A lysine, set between an arginine and a leucine on a surface loop, is the most distinctive residue of this site on a UBC core domain-containing protein from Pentapetalae. The binder is an antibody Fv. All structures here are modelled, and computation rather than experiment decides whether a change strengthens binding, weakens it or leaves it alone.

Target: MDDGDDIYMRSWTGTIIGPHNSVHEGRIYQLKLFCDKDYPEKPPTVRFHSRVNMTCVNHETGVVEPKKFGILANWQREYTMEDILTQLKKEMAAPHNRKLVQPPEGTYF

Starting design: VH: EVKLEESGGGLVQPGGSMKLSCAASGFTFSKVYLDWVRQSPEKGLEWVAEIERKSDDYATNYAESVKGRFTISRDDSRSVVYLQMNNLKPEDTGIYYCTGNSNQYWGQGTTLTVSS VL: DIVLTQSPASLAVSLGQRATISCRASESDSNDDHVVRNWFQQKAGQPPKFLIYATSLLNSGVPARFSGSGSGTDFSLIIHPVEEDDTAVYFCQQFSEDSTTFGGGTKLEIK

In silico complex, binder last:
């Protein structure tokens, strides 16, 4: 299990640089993506480590709530971790997120 | 330190016009949304208008009660936001606050009284 | 149109006790889970002060005795323990991408 054979639980670290023309601009966000035994049939669990205020992110835990984030809500087994991160970056720039007050930079869940 | 300072309020007769100004400092003015919010005893706090950033083409939105009569504008080089108010009605009476960053920053307010 | 109804309109709370202020949105927009719920404090003769954002996050400098919670159309501000300095009117707010609505306010007095 601890040698990384992809058999069971896998954890990836992701990084997002806040998109231009957003309240997230210039910030570096660290995330964890966790795959259990049901991956890739089910999406990974996605959690921000860096504090962020987005409508799809639980403000207490940092978990991206699948019901509120399209790629996780309508998961397909062909989607990748890069697809998730790309769509999260696009979500940061969406109209409903671009005005949100953000926690102080450098704070964590 | 963030500062927002409104000016231009006063007494005006119904049907008159007035222009409010708000000078801002302590944040990157060009990167924040700016709003006007007013307060009266009868209606409490009431959002009036917003103006978005240059990167959003300075898009504006207005409360239905002021559409067509009020115009919000901004001058990023001077860090000032304006509210031009035309065809004023008694119902427009109140304290007008300049706010920034989605109502995180508030000025002290300037009072508008519309009365004959 | 969304209406925010605050309750109670006023309350008097003994020093050191708990104050709970409720806010209810007239409807939940099921096509827009993107609404944001904030709280403001306004002391006599002052502008509103930004207190809580995103339902439960404290603005910088706000004491930990303030907290917020909520789900669906209902959200609350809790002050525990109440201190003398908390005498104010408290406003809830629902903010979405192109609209902002404030509640009618709740006056808190310390007995």

Binder residues carry H: for the heavy chain or L: for the light, and target residues have no prefix. Numbering runs sequentially along each chain, not by an antibody scheme.

The lysine is Lys99. At the start it forms salt bridges with H:Glu50 and H:Glu52, while H:Ser102 and L:Glu97 hydrogen-bond to it through the backbone. Its neighbour Arg98 pairs with H:Glu52 and H:Asp56, and H:Tyr33 lies against both basic residues. The light chain also meets His59, Pro95, His96, Leu100 and Val101. The starting design is the first lead.

## Trial 1: H:56 and L:34

With tyrosine in place of H:Asp56 and aspartate in place of L:His34, the design underperforms the current lead in silico. The original aspartate, in CDR-H2, pairs with Arg98, and the histidine, in CDR-L1, stacks against and hydrogen-bonds to His96. The variant cannot be placed reliably, and either substitution could be responsible.

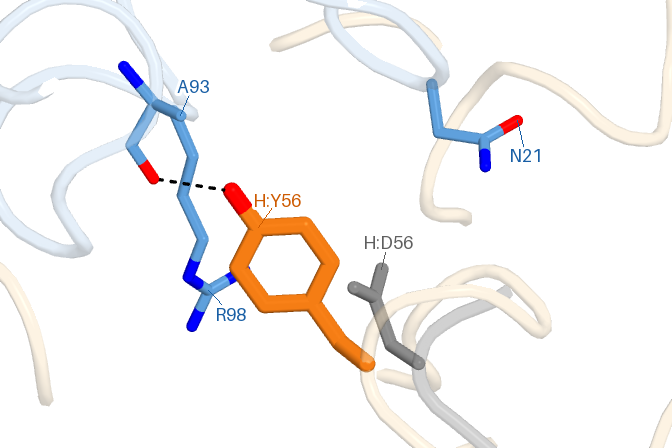
Tyrosine in place of H:Asp56 near target Asn21, Ala93 and Arg98, with the old side chain gray, the new one orange and target residues blue. Throughout, dashed lines are the polar contacts of just the one model drawn; the text follows the consensus of the predictions, so the two can differ.

## Trial 2: L:34 and L:96

Arginine in place of L:His34, together with asparagine in place of L:Ser96, outperforms the current lead in silico. The arginine still rests on His96 but gives up the hydrogen bond, and position L:96 makes no lasting contact in either form. Nearby, L:Asp33 gains a salt bridge to Lys68 as L:Val36 leaves Leu100. The new charge pair may explain the gain, though neither change is tested alone. Both carry forward.

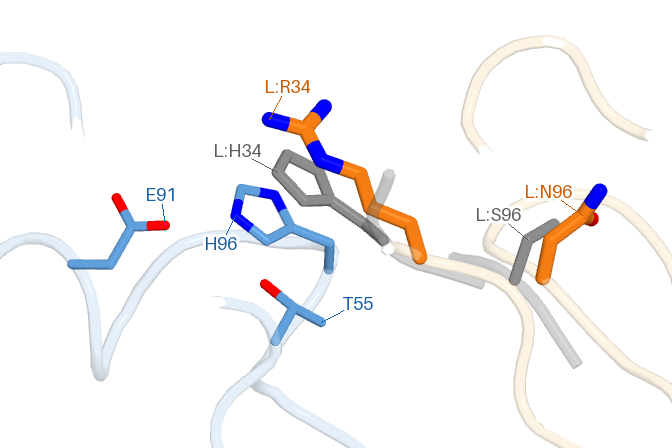
Arginine in place of L:His34 and asparagine in place of L:Ser96, with target Thr55, Glu91 and His96.

## Trial 3: H:33, L:34 and L:56

This trial puts alanine in place of H:Tyr33, histidine in place of L:Arg34 and threonine in place of L:Ser56, and it underperforms badly in silico. No dependable binding mode emerges. The histidine undoes part of the previous trial, and the serine only grazes Glu60. The tyrosine, in CDR-H1, is a likely suspect, since alanine can neither cover Arg98 and Lys99 nor reach Arg98 with a hydrogen bond.

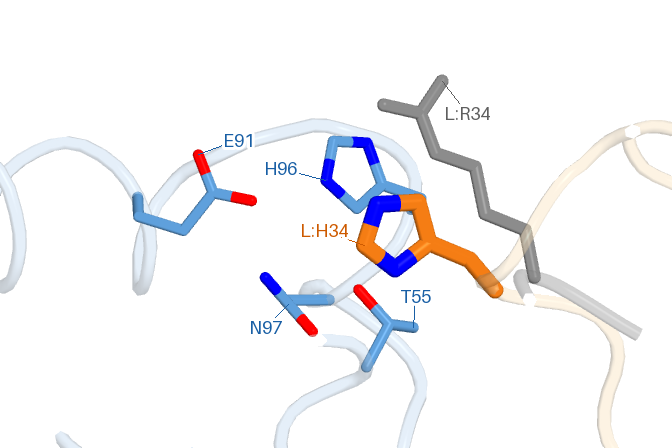
Histidine in place of L:Arg34, laid onto the earlier pose near target Thr55, Glu91, His96 and Asn97.

## Trial 4: H:56

On its own, leucine in place of H:Asp56 underperforms in silico. Leucine is close to aspartate in shape but has no charge to offer Arg98, and the variant's placement becomes uncertain. In this lead, the salt bridge probably helps hold CDR-H2 on the target.

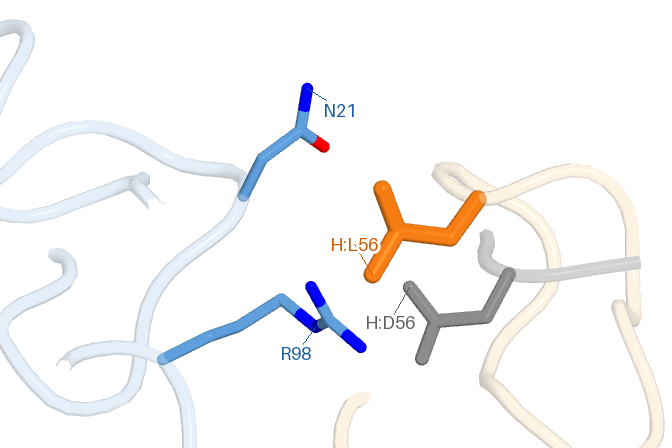
Leucine in place of H:Asp56, beside target Asn21 and Arg98.

## Trial 5: H:33 and H:55

Asparagine in place of both H:Tyr33 and H:Ser55 underperforms by a wide margin in silico. In the current lead, the serine touches and hydrogen-bonds to Asn21, while the tyrosine covers Arg98 and Lys99. Asparagine can form hydrogen bonds but lacks a broad ring. That may matter, although without a trustworthy model the two effects cannot be separated.

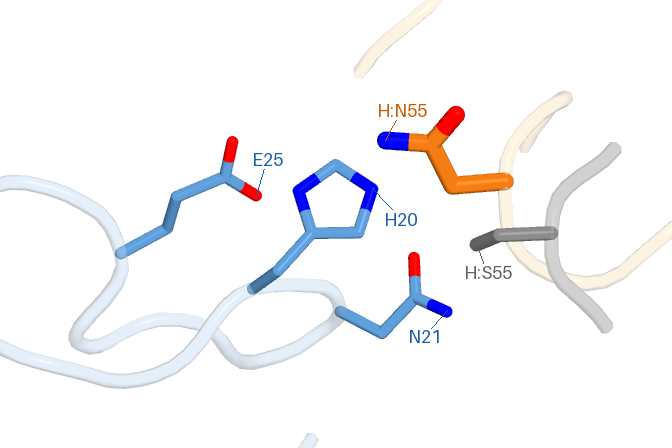
Asparagine in place of H:Ser55, near target His20, Asn21 and Glu25.

## Trial 6: H:33 and L:57

Glutamine in place of H:Tyr33, paired with histidine in place of L:Leu57, heavily underperforms in silico. The complex is again unresolved. The leucine only brushes Arg51 and His59, so suspicion falls on the tyrosine. Alanine, asparagine and glutamine all accompany large losses at H:33, suggesting that the long arms of the basic residues suit an aromatic face, though other changes are present each time.

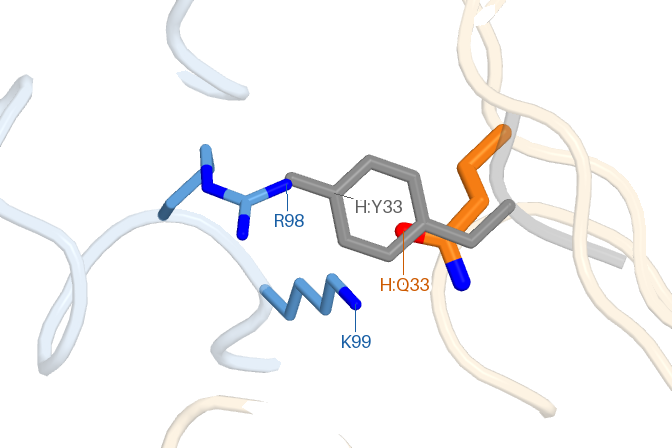
Glutamine in place of H:Tyr33, next to target Arg98 and Lys99.

## Trial 7: H:102

With glutamine in place of H:Ser102, the design outperforms the current lead in silico. This CDR-H3 residue keeps its hydrogen bond to the Lys99 backbone and now also lies against Lys99 and Val101. The extra length plausibly adds packing without sacrificing the polar anchor.

Elsewhere, L:Val36 returns to Leu100 and L:Phe95 meets Lys99. H:Arg53 takes over from H:Lys31 as the partner of Glu25, while CDR-H2 loosens its hold on Asn21. The glutamine carries forward.

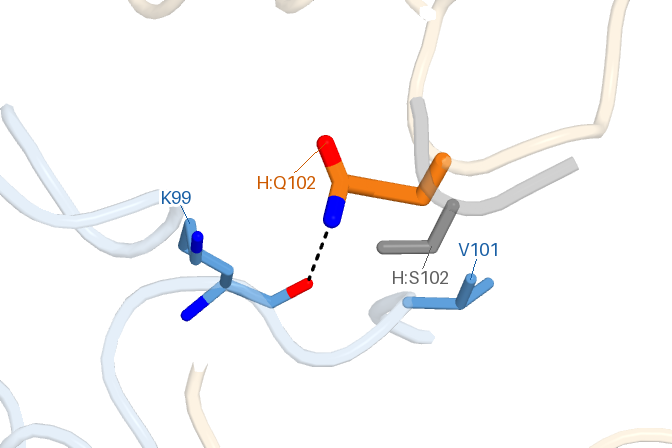
Glutamine in place of H:Ser102, against target Lys99 and Val101.

## Trial 8: H:50, H:55 and L:33

Aspartate in place of both H:Glu50 and H:Ser55, with asparagine in place of L:Asp33, underperforms sharply in silico. The variant has no credible docked arrangement, and each change has a possible cost. The shorter acid at H:50 may not reach Lys99, and the new acid at H:55 may repel Glu25. L:Asp33, which has a backbone hydrogen bond with Thr55 and touches Lys68, loses its charge beside that lysine.

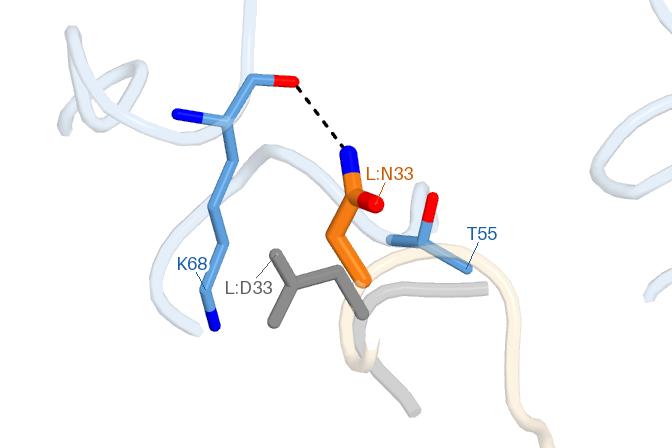
Asparagine in place of L:Asp33, near target Thr55 and Lys68.

## Trial 9: L:29

Asparagine in place of L:Asp29 underperforms the current lead in silico. Neither residue at this CDR-L1 position is in steady contact with the target. H:Gln102 loses its packing on Lys99, but the contacts do not explain how the change leads to that loss.

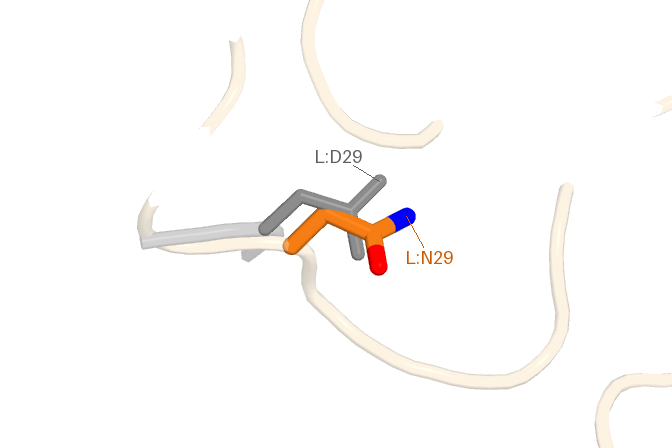
Asparagine in place of L:Asp29, with no target residue close enough to draw.

## Trial 10: H:57, L:35 and L:57

Asparagine in place of H:Asp57, leucine in place of L:Val35 and methionine in place of L:Leu57 together outperform the current lead by a wide margin in silico. The valine has no stable contact, whereas the longer leucine settles among Asn53, Met54, Thr55 and Leu100. The methionine, in CDR-L2, lies on Pro103 rather than His59, and H:57 stays out of contact.

Around them, L:Arg34 moves from His96 to touch and hydrogen-bond to His59, and L:Phe95 gains Val101. H:Gln102 loses its packing on Lys99, and H:Gln104 leaves Val101. Burial of the leucine is the most plausible source of the gain, but it is not isolated. All three changes carry forward.

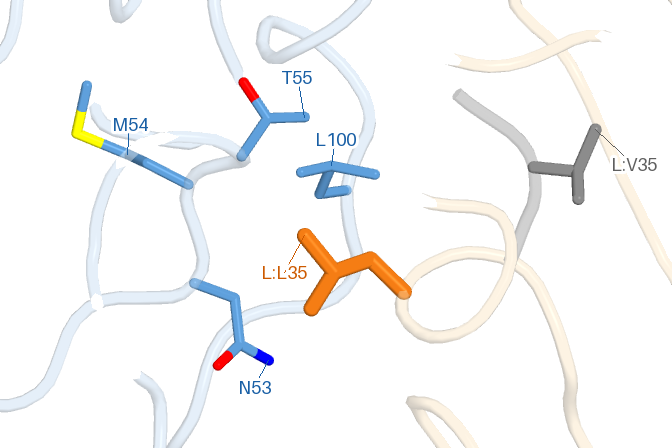
Leucine in place of L:Val35 among target Asn53, Met54, Thr55 and Leu100, with the old binder laid onto the new pose.

## Trial 11: L:31 and L:97

Combining serine in place of L:Asn31 with glycine in place of L:Glu97 gives a design that underperforms in silico. The asparagine rests on His96, while the serine merely skims Lys68. The glutamate, in CDR-L3, covers Pro95, pairs with Arg98 and makes a backbone hydrogen bond with Lys99, whereas glycine hardly reaches Lys99. L:Leu35 also loses Met54, and L:Phe95 loses Leu100 and Val101. A new salt bridge from L:Asp98 to Lys99 apparently cannot compensate.

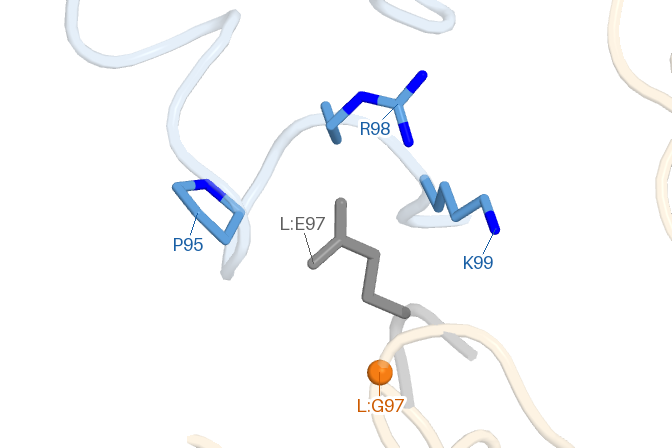
Glycine in place of L:Glu97, beside target Pro95, Arg98 and Lys99.

## Trial 12: H:55

Phenylalanine in place of H:Ser55 is enough to make the design underperform severely in silico. In the current lead, the serine hydrogen-bonds to Glu25. The ring cannot do so and leans on Asn21 instead. H:Arg53 loses its bond to the Ser22 backbone, and H:Tyr33 leaves Val23, though it regains a bond to Arg98. Taken with the earlier asparagine and aspartate variants, this suggests that the spot suits a very small polar side chain.

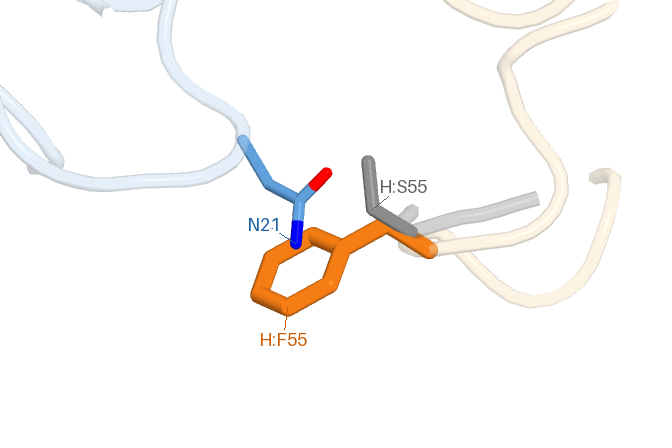
Phenylalanine in place of H:Ser55 at target Asn21, with the old binder laid onto the new pose.

## Trial 13: H:53 and L:54

With aspartate in place of H:Arg53 and threonine in place of L:Ala54, the design greatly underperforms in silico. It finds no well-defined position on the target. The arginine pairs with Glu25 and hydrogen-bonds to the Ser22 backbone, so reversing its charge probably turns attraction into repulsion. The alanine makes only glancing contact with Asn53.

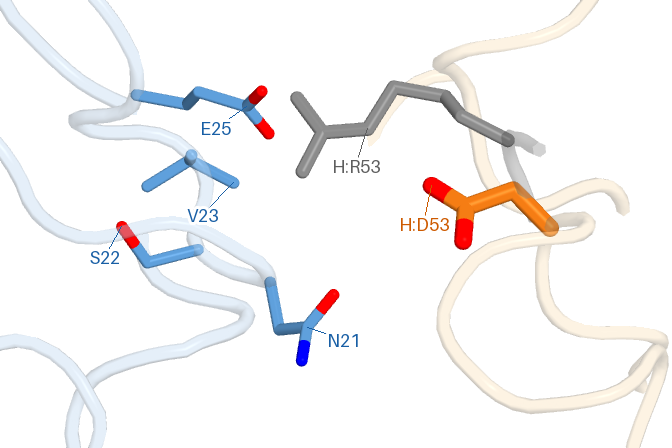
Aspartate in place of H:Arg53, facing target Asn21, Ser22, Val23 and Glu25.

## Trial 14: L:53, L:56 and L:57

Here leucine in place of L:Tyr53 joins arginine in place of both L:Ser56 and L:Met57, and the result underperforms markedly in silico. The framework tyrosine spans Val101 and Pro103, whereas leucine touches Asn53, Leu100 and Val101. L:Arg57 also abandons Pro103, lying on His59 and hydrogen-bonding to the backbone of Met54 and Val57. L:56 remains without a steady partner.

The binder shifts, breaking the bond from L:Arg34 to His59 and the packing of H:Gln102 on Val101. The new contacts seem a poor exchange for nonpolar cover over Pro103.

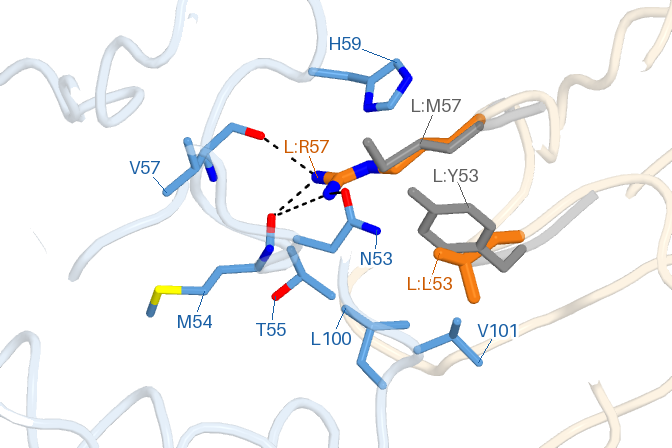
Leucine in place of L:Tyr53 and arginine in place of L:Met57 near target Asn53, Met54, Val57, His59, Leu100 and Val101, with the old binder laid onto the new pose.

## Trial 15: H:53

A lone change, asparagine in place of H:Arg53, underperforms by a large margin in silico. As with aspartate, the modelling cannot settle on a complex. Asparagine brings no negative charge, so repulsion is not needed for the loss. The position appears to depend on arginine's reach and positive charge to engage Ser22 and Glu25.

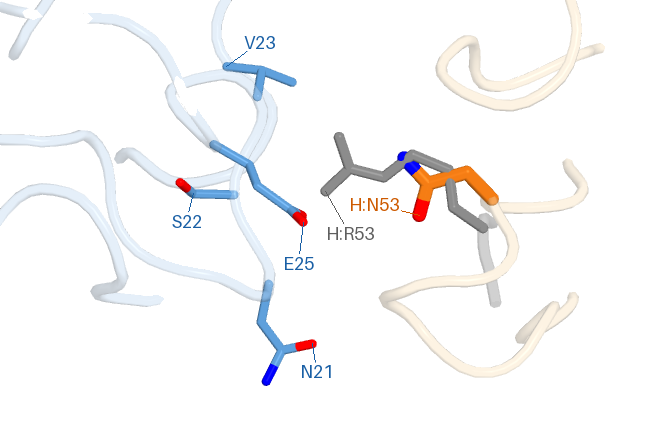
Asparagine in place of H:Arg53, near target Asn21, Ser22, Val23 and Glu25.

## Trial 16: L:35 and L:53

Threonine in place of both L:Leu35 and L:Tyr53 underperforms steeply in silico. No reliable structure results. The short, partly polar threonine probably cannot fill the leucine's space between Met54 and Leu100 or match the tyrosine's coverage of Val101 and Pro103. Each position's share is unknown.

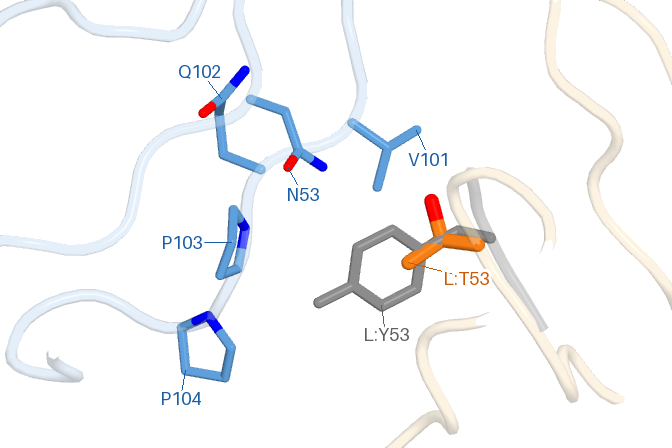
Threonine in place of L:Tyr53, laid onto the earlier pose near target Asn53, Val101, Gln102, Pro103 and Pro104.

## Trial 17: H:32, H:56 and L:95

A design with tyrosine in place of H:Val32, leucine in place of H:Asp56 and alanine in place of L:Phe95 underperforms in silico. The new tyrosine reaches Val23, which H:Tyr33 relinquishes. The aspartate now sits close to the like-charged Glu25, and leucine removes that clash without making a contact of its own. Alanine touches Lys99 but gives up the phenylalanine's packing on Leu100 and Val101, a plausible cost. The heavy-chain charges also reshuffle, with H:Glu50 gaining Arg98 and H:Glu52 losing Lys99.

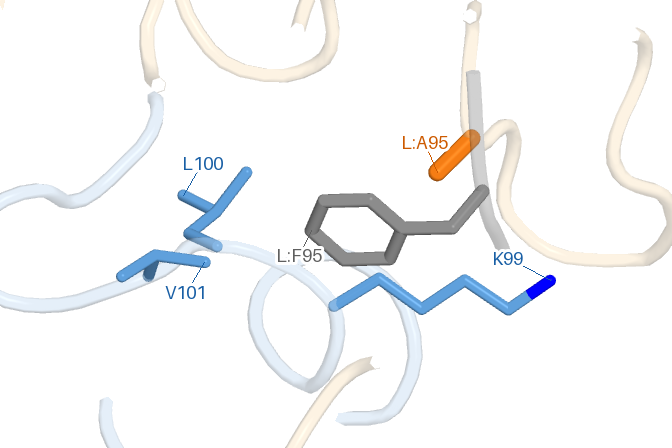
Alanine in place of L:Phe95, by target Lys99, Leu100 and Val101.

## Trial 18: H:53, H:56 and L:97

Glutamine in place of H:Arg53, tryptophan in place of H:Asp56 and isoleucine in place of L:Glu97 together underperform substantially in silico. The glutamine trades Ser22 and Glu25 for a hydrogen bond to Arg98. The tryptophan covers Pro95 and Arg98 and bonds to the Asn21 backbone, while the isoleucine keeps only a faint touch on Lys99.

H:Lys31 picks up Glu25, but H:Ser55 loses it and H:Glu52 loses Lys99. The added aromatic surface seems unable to pay for the disrupted charge network.

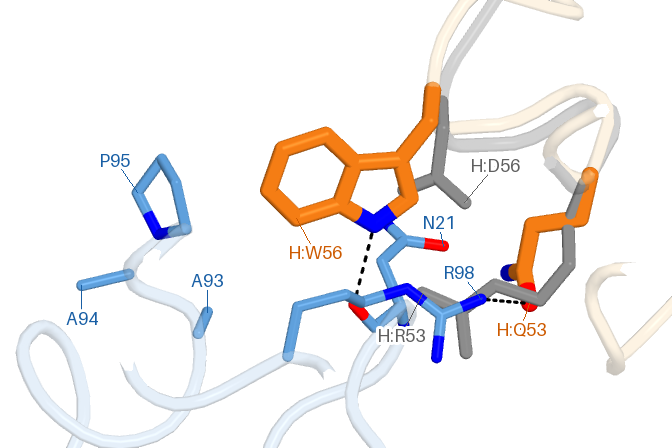
Tryptophan in place of H:Asp56 and glutamine in place of H:Arg53 near target Asn21, Pro95 and Arg98, with the old binder laid onto the new pose.

## What the target wants

The best design is the one from trial 10, which far outperforms the start in silico and has a confidently modelled interface. It differs from the start by H:Asn57, H:Gln102, L:Arg34, L:Leu35, L:Asn96 and L:Met57.

Final design: VH: EVKLEESGGGLVQPGGSMKLSCAASGFTFSKVYLDWVRQSPEKGLEWVAEIERKSDNYATNYAESVKGRFTISRDDSRSVVYLQMNNLKPEDTGIYYCTGNQNQYWGQGTTLTVSS VL: DIVLTQSPASLAVSLGQRATISCRASESDSNDDRLVRNWFQQKAGQPPKFLIYATSMLNSGVPARFSGSGSGTDFSLIIHPVEEDDTAVYFCQQFNEDSTTFGGGTKLEIK

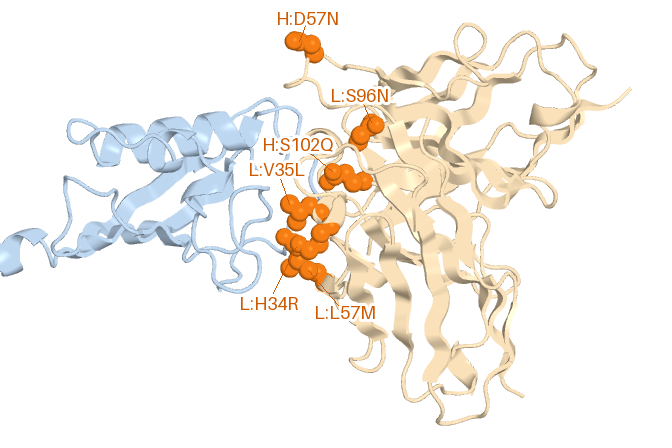
The whole final complex, with the target pale blue, the binder pale orange and side chains that differ from the start as orange spheres.

The predictions favor surrounding Arg98 and Lys99 with long acidic side chains, as H:Glu50, H:Glu52 and L:Glu97 do. They also favor an aromatic ring at H:33, lying on Lys99 and Val23, and glutamine at H:102, which bonds to the Lys99 backbone while covering Val101. Glu25 and Ser22 call for arginine at H:53 with a small serine at H:55, and single changes support both preferences.

On the light-chain side, the predictions favor nonpolar bulk: leucine at L:35 between Met54 and Leu100, phenylalanine at L:95 on Leu100 and Val101, and tyrosine at L:53 with methionine at L:57 over Pro103. L:Arg34 adds a hydrogen bond to His59. The evidence for these positions comes only from combined changes.

The models argue against shrinking those packing residues, removing the positive charge at H:53, enlarging H:55 or trading salt bridges for bulk. H:Asp56 looks awkward beside Glu25, yet no variant that replaces it comes out ahead. Even L:Asp29, which has no steady target contact, is predicted to serve better than its neutral counterpart.